Reading a nanobody interface with tRNA-specific adenosine deaminase

The starting design is a 118-residue nanobody that rests its three binding loops, CDR1 to CDR3, against a helical stretch and neighbouring loops of tRNA-specific adenosine deaminase. All structures and effects on binding described here are computed, with none measured in a laboratory.

Target sequence: MRNAGRREAGSGKRPRPGSPADEAGIAAALEEARKAASIGEVPVGAVVFRDGVVVVRAHNESVTRRDPTAHAELLALQQALSLLRTDRLNDCTLYVTLEPCAQCAGAIVLAKVGRVVFGAYDPKAGMGGSVGDVLRHPQLNHRPEVVAGMREEECGDLLAEFFRARR

Starting nanobody: EVQLLESGGGEVQPGGSLRLSCAASGFTVGLGSMHWYRQAPGKQREWVSTIYSSGSTKYAESVKGRFTISRDNAKNTLYLQMSSLRAEDTAVYYCARREYLDGDHYVWGQGTLVTVKP

This is the structural model for those sequences.
């Protein structure tokens, strides 16, 4: 499996932080978050991209499945591994609207995800720096590239609107 | 646990400058958005400026070009540099952090008074 440590023309290249590709990815995750909100789920969306193309889309399903582990990221990663028939996602980028929790950060590391782009920070449970940093823990055997805060305001507003409406 | 402590207010002549500080504890300033608000006597509290985790900034129209929001992540401190001050800038200034996963409310500091003499 090729590790794209350089920006090259052609295959295996990773998007630049904040590039049009990253904008498209986080926008797609936001659309999934809005779908979750419309059915009473916490509005967190996730998408997996490879080579600039959407592989899978998911959103939070913890209420629908009666399963508190059914987070957008976990569902997206499981679906991507299945669809691509692989045990590694090192050529993929995961876009998610909320900072991954401990479960999802661990799943990202285990699946060897190449890049993670997240929107809003989660000061109470986030493991991309807020409470701790499982995504980039120096003693784990994999560290994705992390781009944090993409469309932070929009991702946060959607969460705020959802919880405000349910006070 | 989460605390915000503003300082740097005082009296200043029109056209003068002040720098406000907000020392934060219980969370990391650079991980998420931070805000300045102000409340003039007899008026509602109004938004002044925001800095996002990316470092991008936004300002209320009334302060654009005169105020600069910034932060020092090593000191866990938020700043508001105010210049070209006017009488209408007289207010108590508050730093704030939005908590949108906990019922969408703000955590406020105690405020620091800025008085621009007539």
């Amino acid at each position: 499996m090729r590790n794209a440590g350089r920006r090259e023309a052609g295959s295996g290249k990773r998007p630049r932080p904040g590039s049009p590709a990253d904008e498209a990815g986080i926008a797609a995750a936001l659309e999934e978050a809005r779908k979750a909100a419309s059915i009473g789920e916490v509005p967190v969306g996730a998408v997996v991209f490879r080579d600039g193309v959407v592989v899978v889309r998911a959103h939070n399903e913890s209420v629908t499945r009666r399963d508190p582990t059914a987070h957008a990221e976990l569902l997206a990663l499981q679906q991507a591994l299945s669809l691509l028939r692989t045990d590694r996602l090192n050529d993929c980028t995961l876009y998610v609207t909320l900072e991954p929790c401990a479960q999802c950060a661990g799943a990202i590391v285990l699946a060897k995800v190449g890049r993670v782009v997240f929107g809003a920070y989660d000061p109470k449970a986030g493991m991309g720096g807020s409470v701790g940093d499982v995504l980039r823990h120096p003693q784990l055997n994999h560290r994705p590239e992390v781009v944090a805060g993409m469309r932070e305001e929009e991702c946060g507003d959607l969460l705020a609107e959802f919880f405000r409406a349910r006070r | 646990e989460v605390q915000l402590l503003e300082s740097g207010g005082g009296e200043v002549q029109p056209g003068g400058s002040l720098r406000l500080s907000c020392a934060a504890s219980g969370f990391t300033v650079g991980l998420g958005s931070m805000h300045w608000y102000r409340q003039a006597p007899g008026k509602q509290r109004e938004w002044v400026s925001t800095i996002y985790s990316s470092g991008s900034t936004k300002y209320a129209e009334s302060v654009k070009g005169r105020f600069t929001i910034s932060r020092d992540n090593a000191k866990n401190t938020l700043y508001l540099q105010m210049s070209s001050l006017r009488a209408e800038d007289t207010a108590v200034y508050y730093c704030a952090r939005r908590e949108y996963l906990d019922g969408d409310h703000y955590v406020w500091g105690q405020g620091t008074l800025v008085t621009v003499k007539p």

Residues are numbered sequentially along each chain, without an antibody numbering scheme. In CDR1, Leu31 lies against target Tyr121 and Gly129. Ser33 of CDR1 and Ser53 of CDR2 hydrogen-bond to target Glu152, and binder Tyr52 to target Glu153. In CDR3, Tyr100 and Leu101 cover a largely nonpolar patch around target Leu159, while Arg98, Asp102 and Asp104 form salt bridges with target Asp157, Lys124 and Arg164, respectively. Each mutant is compared with the parent sequence, meaning the best design so far, and every substitution is in the binder.

1. Judge the L101S mutant: does predicted binding drop? No, it holds steady. Leu101 in CDR3 lies against target Asp122, Leu159 and Phe163, whereas the small serine only grazes target Lys124 and Phe163. Binder Glu99 gains a salt bridge to target Lys124, which may offset the lost packing and the hydrogen bonds given up by binder Ser33 and Tyr100. The parent sequence is unchanged.

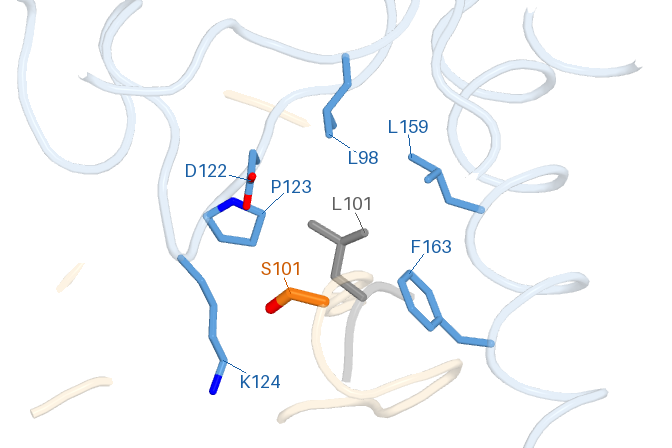
L101S is shown near target Asp122, Lys124, Leu159 and Phe163, with the old side chain gray, the new one orange and target residues blue. Throughout, dashed lines are the polar contacts of just the one model drawn; the text counts only contacts that most of the models share.

2. Is the D102E mutant expected to bind the target worse? No, about equally. Glutamate keeps the negative charge at this CDR3 position and adds a methylene group. It still rests against target Lys124 but no longer forms the salt bridge, suggesting that this bridge contributes little here. The parent sequence keeps Asp102.

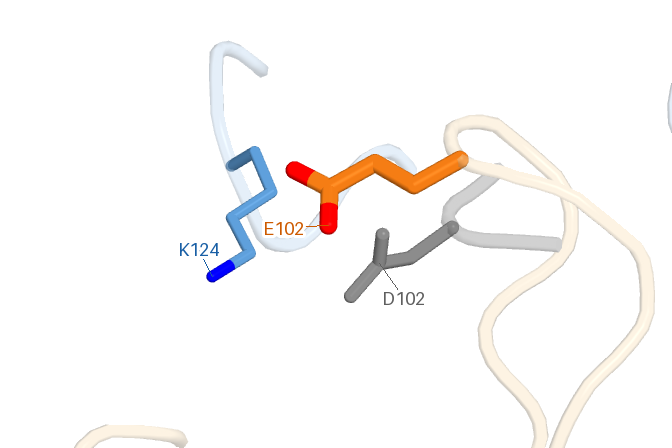
D102E is shown beside target Lys124.

3. Does L31D/S53R impair modelled binding? Yes, severely, and the mutant has no reliable placement on the target. Aspartate puts a charge where binder Leu31 covered target Tyr121 and Gly129, and a long arginine replaces the CDR2 serine that bonded to target Glu152. Either buried charge or crowding could be responsible. Neither substitution is kept.

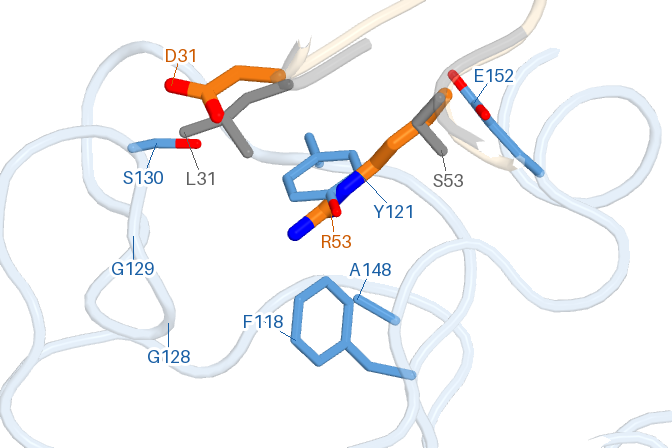
L31D/S53R is overlaid on the parent's pose, near target Tyr121, Gly129 and Glu152.

4. Judge the S33K/D102Q mutant: does computed binding drop? Yes, steeply, leaving the binding pose uncertain. Binder Ser33 hydrogen-bonded to target Glu152, and although lysine complements that charge, it may be too long for the space. Glutamine also removes the charge that binder Asp102 offered target Lys124, so the blame cannot be assigned to one change. The parent sequence stands.

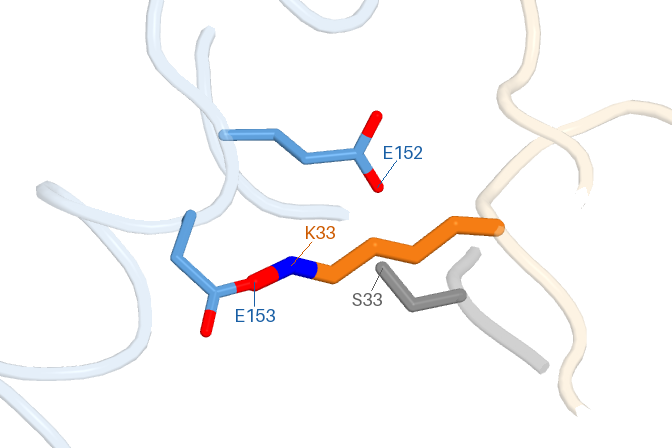
S33K is shown with target Glu152 and Glu153.

5. Is the D104W mutant predicted to bind worse? Yes, far worse, and no dependable pose emerges. Asp104 in CDR3 sat against target Ala160 and paired with target Arg164. Tryptophan gives up that charge pairing and brings a large, rigid ring system that may not fit beside the helix. The substitution is discarded.

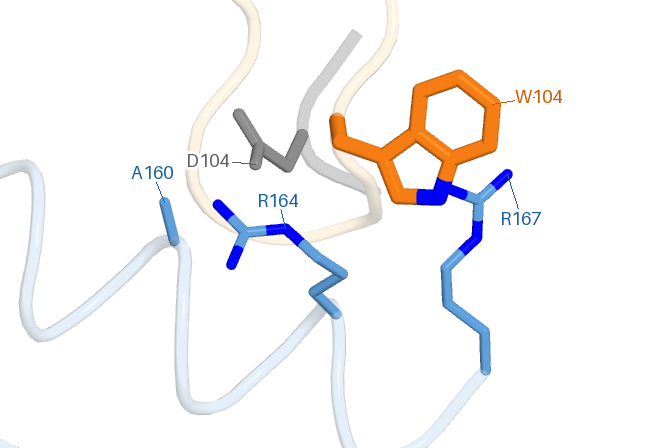
D104W is overlaid on the parent's pose, beside target Ala160, Arg164 and Arg167.

6. Does E99Y impair predicted binding? No, it improves it. Glu99 in CDR3 had no steady partner on the target, but tyrosine settles against target Pro123, as does binder Arg97. Aromatic rings pair well with proline, and this packing plausibly outweighs the losses: binder Ser33 gives up a hydrogen bond to target Glu152, and binder Tyr100 loses its contact with target Ala120 and its bond to the target Tyr121 backbone. E99Y enters the parent sequence.

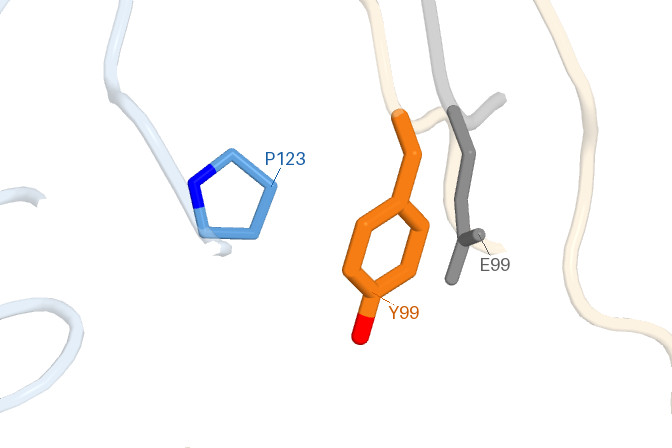
E99Y is shown beside target Pro123.

7. Judge the Y99L/Y100T mutant: does modelled binding drop? Yes, sharply, and the nanobody can no longer be placed with confidence. In the parent sequence, these CDR3 tyrosines lie against target Pro123 and Gly156, respectively. The smaller leucine and threonine probably cannot cover the same surface, although their separate costs are unknown. Both tyrosines stay.

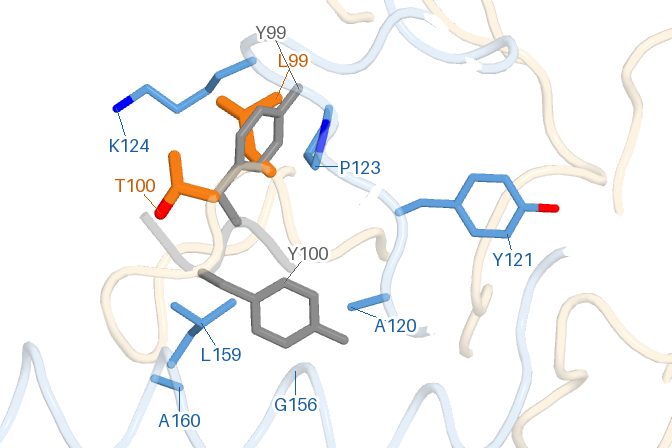
Y99L/Y100T is shown with target Tyr121, Pro123, Gly156 and Leu159.

8. Is the Y52P/D102F mutant expected to bind worse? Yes, much worse, with no trustworthy pose to inspect. Tyr52 in CDR2 lay across target Glu152 and Glu153, hydrogen-bonding to the latter. Proline removes that side chain and may distort the backbone, while phenylalanine at binder position 102 presents a bulky nonpolar ring to target Lys124. Either could do the damage, and neither is carried forward.

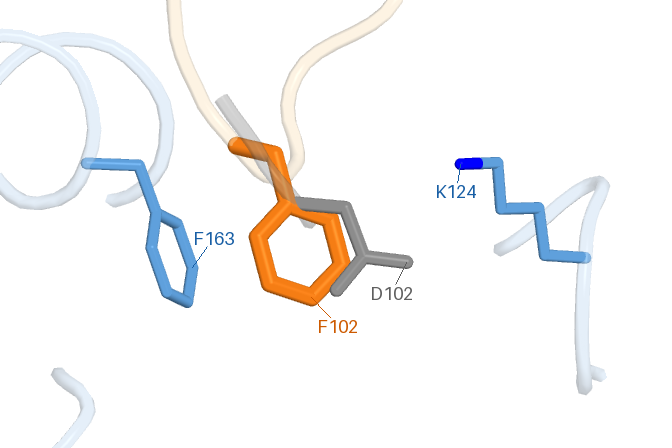
D102F is shown with target Lys124 and Phe163.

9. Does L101S impair computed binding when the binder carries Tyr99? No, it improves it. Binder Leu101 was touching target Leu98, Leu159 and Phe163. Serine trades that packing for a hydrogen bond to target Asp122, and binder Tyr100 gains contact with target Ala160. The same substitution was neutral in mutant 1, where this bond did not form, so Tyr99 may position the loop to let the hydroxyl reach its partner. The parent sequence now carries E99Y/L101S.

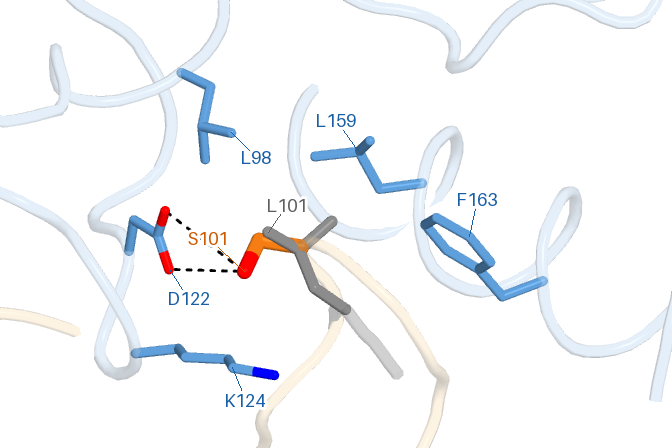
L101S is shown among target Leu98, Asp122, Leu159 and Phe163.

10. Judge the G32Y/S53F mutant: does predicted binding drop? Yes, it falls a long way, and the pose is unresolved. Gly32 in CDR1 only brushed target Tyr121 and Glu152, while Ser53 in CDR2 touched the first and hydrogen-bonded to the second. Two aromatic rings probably overfill this area, and phenylalanine has no hydroxyl to offer the glutamate. The parent sequence keeps both small residues.

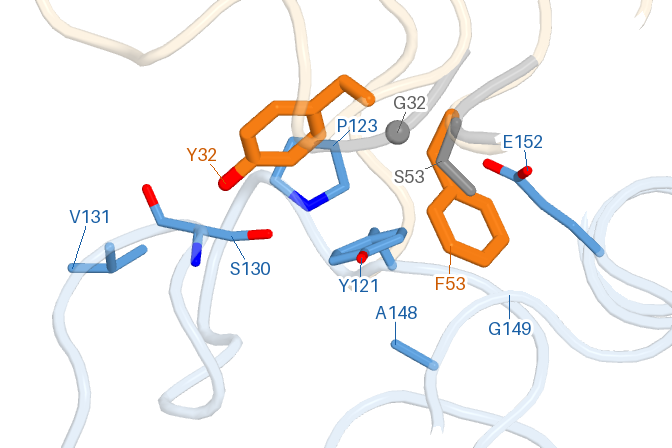
G32Y/S53F is overlaid on the parent's pose, near target Tyr121, Gly149 and Glu152.

11. Is the Y100W/D102L mutant predicted to bind worse? Yes, worse. In CDR3, tryptophan preserves the tyrosine's packing against target Ala120, Gly156, Leu159 and Ala160 but lacks its hydrogen bond to the target Tyr121 backbone. Binder Leu102 loses the salt bridge and most of the contact with target Lys124. Each polar link was lost earlier without a net penalty, so the cost may come from losing them together or from the fit of the new side chains. The pair is dropped.

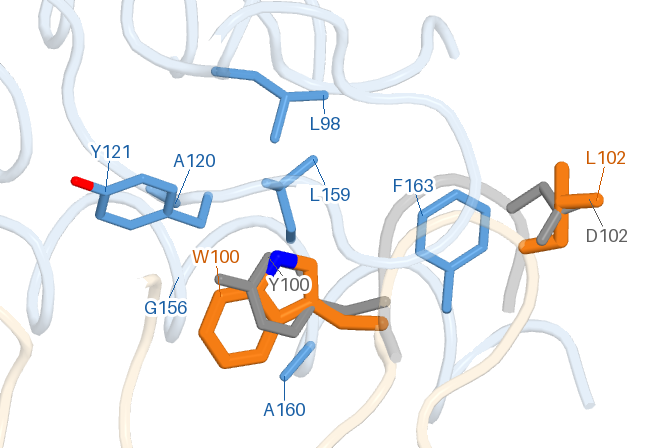
Y100W/D102L is shown with target Ala120, Tyr121, Gly156, Leu159 and Ala160.

12. Does L31M/D104L impair modelled binding? No, it improves it greatly. Met31 in CDR1 touches target Tyr121 and Gly129, as leucine did. In CDR3, Leu104 gives up the salt bridge to target Arg164, lies against that residue and target Ala160, and makes a backbone hydrogen bond to target Arg167. Binder Arg98 also no longer sits close to the like charge of target Arg164. Leucine plausibly suits the alanine and the arginine's hydrocarbon stem, but methionine may share the credit. Both join the parent sequence.

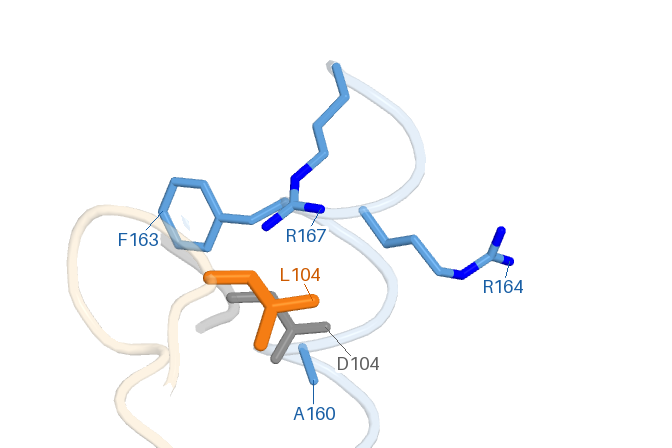
D104L is shown with target Ala160, Phe163, Arg164 and Arg167.

13. Judge the S33V mutant: does computed binding drop? Yes, heavily. Valine in CDR1 touches target Glu152 but loses the backbone hydrogen bond that serine made to it. Binder Tyr52, Arg97 and Ser101 also lose their links to target Glu152, Pro123 and Asp122, respectively, and new contacts with target Lys124 and Arg164 do not compensate. A branched, nonpolar side chain beside the glutamate appears to shift the wider interface. Ser33 stays.

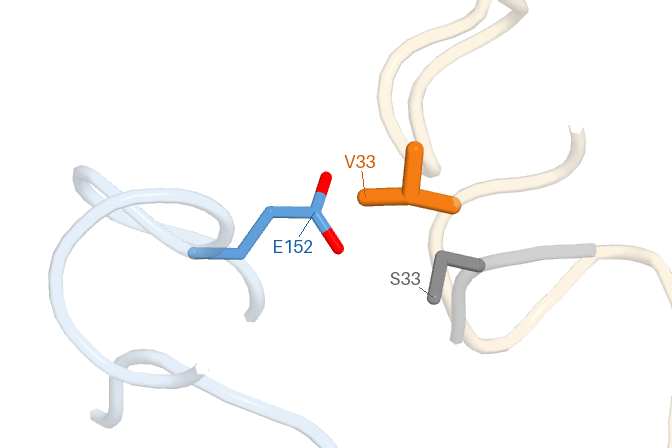
S33V is shown beside target Glu152.

14. Is the S101M mutant expected to bind worse? Yes, far worse. Methionine reaches from CDR3 to target Val42 and Leu98 but forfeits the hydrogen bond to target Asp122, and binder Tyr100 loses touch with target Ala120. Together with mutant 9, this suggests that a small polar residue serves better here than a larger nonpolar one once binder Tyr99 is present. The parent sequence keeps Ser101.

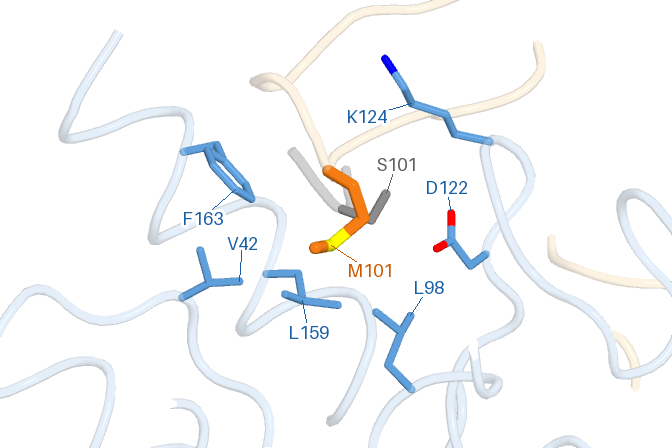
S101M is shown with target Val42, Leu98 and Asp122.

15. Does S54N/L104D impair predicted binding? Yes, it does. Ser54 in CDR2 only skimmed target Glu152, and asparagine finds no steady contact. Binder Asp104 recovers the salt bridge to target Arg164 but loses leucine's packing against it and the backbone bond to target Arg167, while binder Arg98 again lies near the positive charge of target Arg164. This supports a preference for leucine, though S54N may contribute to the decline. Neither is adopted.

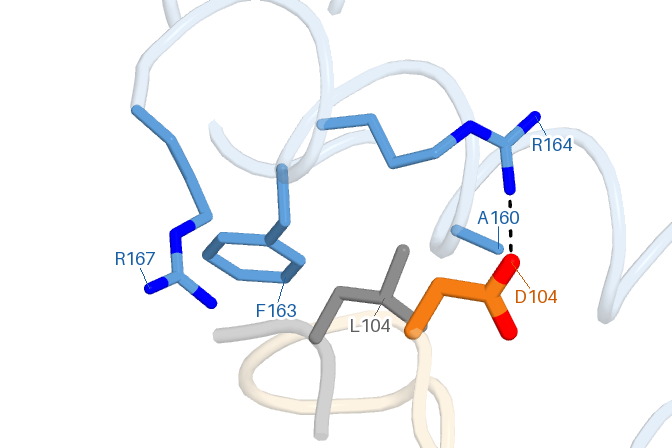
L104D is shown with target Ala160, Arg164 and Arg167.

16. Judge the L104I mutant: does modelled binding drop? Yes, by a wide margin. Isoleucine in CDR3 still meets target Ala160 and Arg164 and adds target Phe163, but the backbone bond to target Arg167 disappears. Binder Tyr100 loses its links to target Ala120 and Tyr121, and binder Ser101 its bond to target Asp122. Isoleucine branches closer to the backbone than leucine, which may reshape the loop. Leu104 is retained.

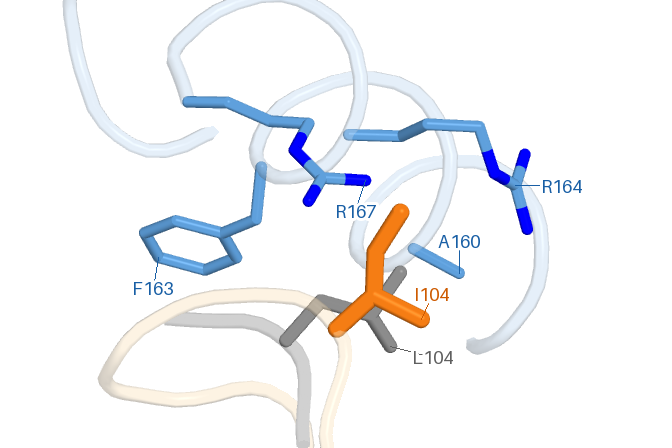
L104I is shown with target Ala160, Phe163, Arg164 and Arg167.

The best design overall is mutant 12, which carries L31M/E99Y/L101S/D104L relative to the start. It is predicted to bind far better than the starting nanobody, and its interface is modelled with confidence.

Final nanobody: EVQLLESGGGEVQPGGSLRLSCAASGFTVGMGSMHWYRQAPGKQREWVSTIYSSGSTKYAESVKGRFTISRDNAKNTLYLQMSSLRAEDTAVYYCARRYYSDGLHYVWGQGTLVTVKP

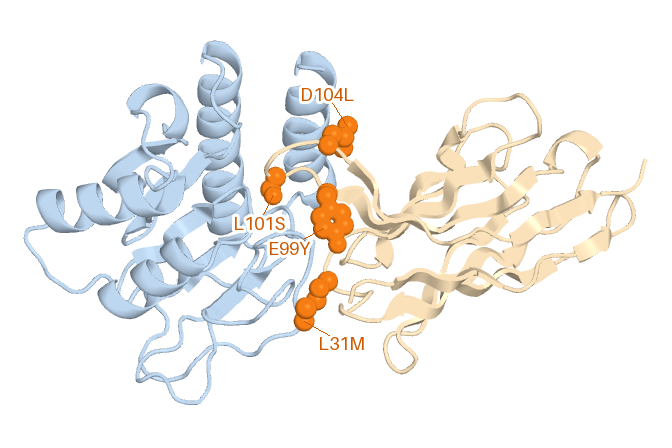
The whole final complex is shown with the target pale blue, the binder pale orange and the side chains that differ from the start as orange spheres.

Against this target, the predictions favor a CDR3 that combines close packing with well-placed polar groups. Binder Tyr99 lays a ring against target Pro123 and Lys124, and binder Tyr100 covers target Ala120, Gly156, Leu159 and Ala160. In that setting, binder position 101 does best with a serine that can bond to target Asp122, and position 104 with a leucine against target Ala160 and Arg164. Binder Arg98 pairs with target Asp157, though it was never varied. Either acidic residue appears acceptable at binder position 102, facing target Lys124.

In CDR1 and CDR2, the predictions favor serines at 33 and 53 for hydrogen bonding to target Glu152, tyrosine at 52 beside target Glu153, and methionine or leucine at 31 against target Tyr121. The clearest binder residues to avoid are valine at 33, methionine at 101, and tryptophan or isoleucine at 104. Paired substitutions give weaker evidence against charge at 31, proline at 52, bulk at 32, 33 or 53, uncharged residues at 102, and replacing the tyrosines at 99 and 100.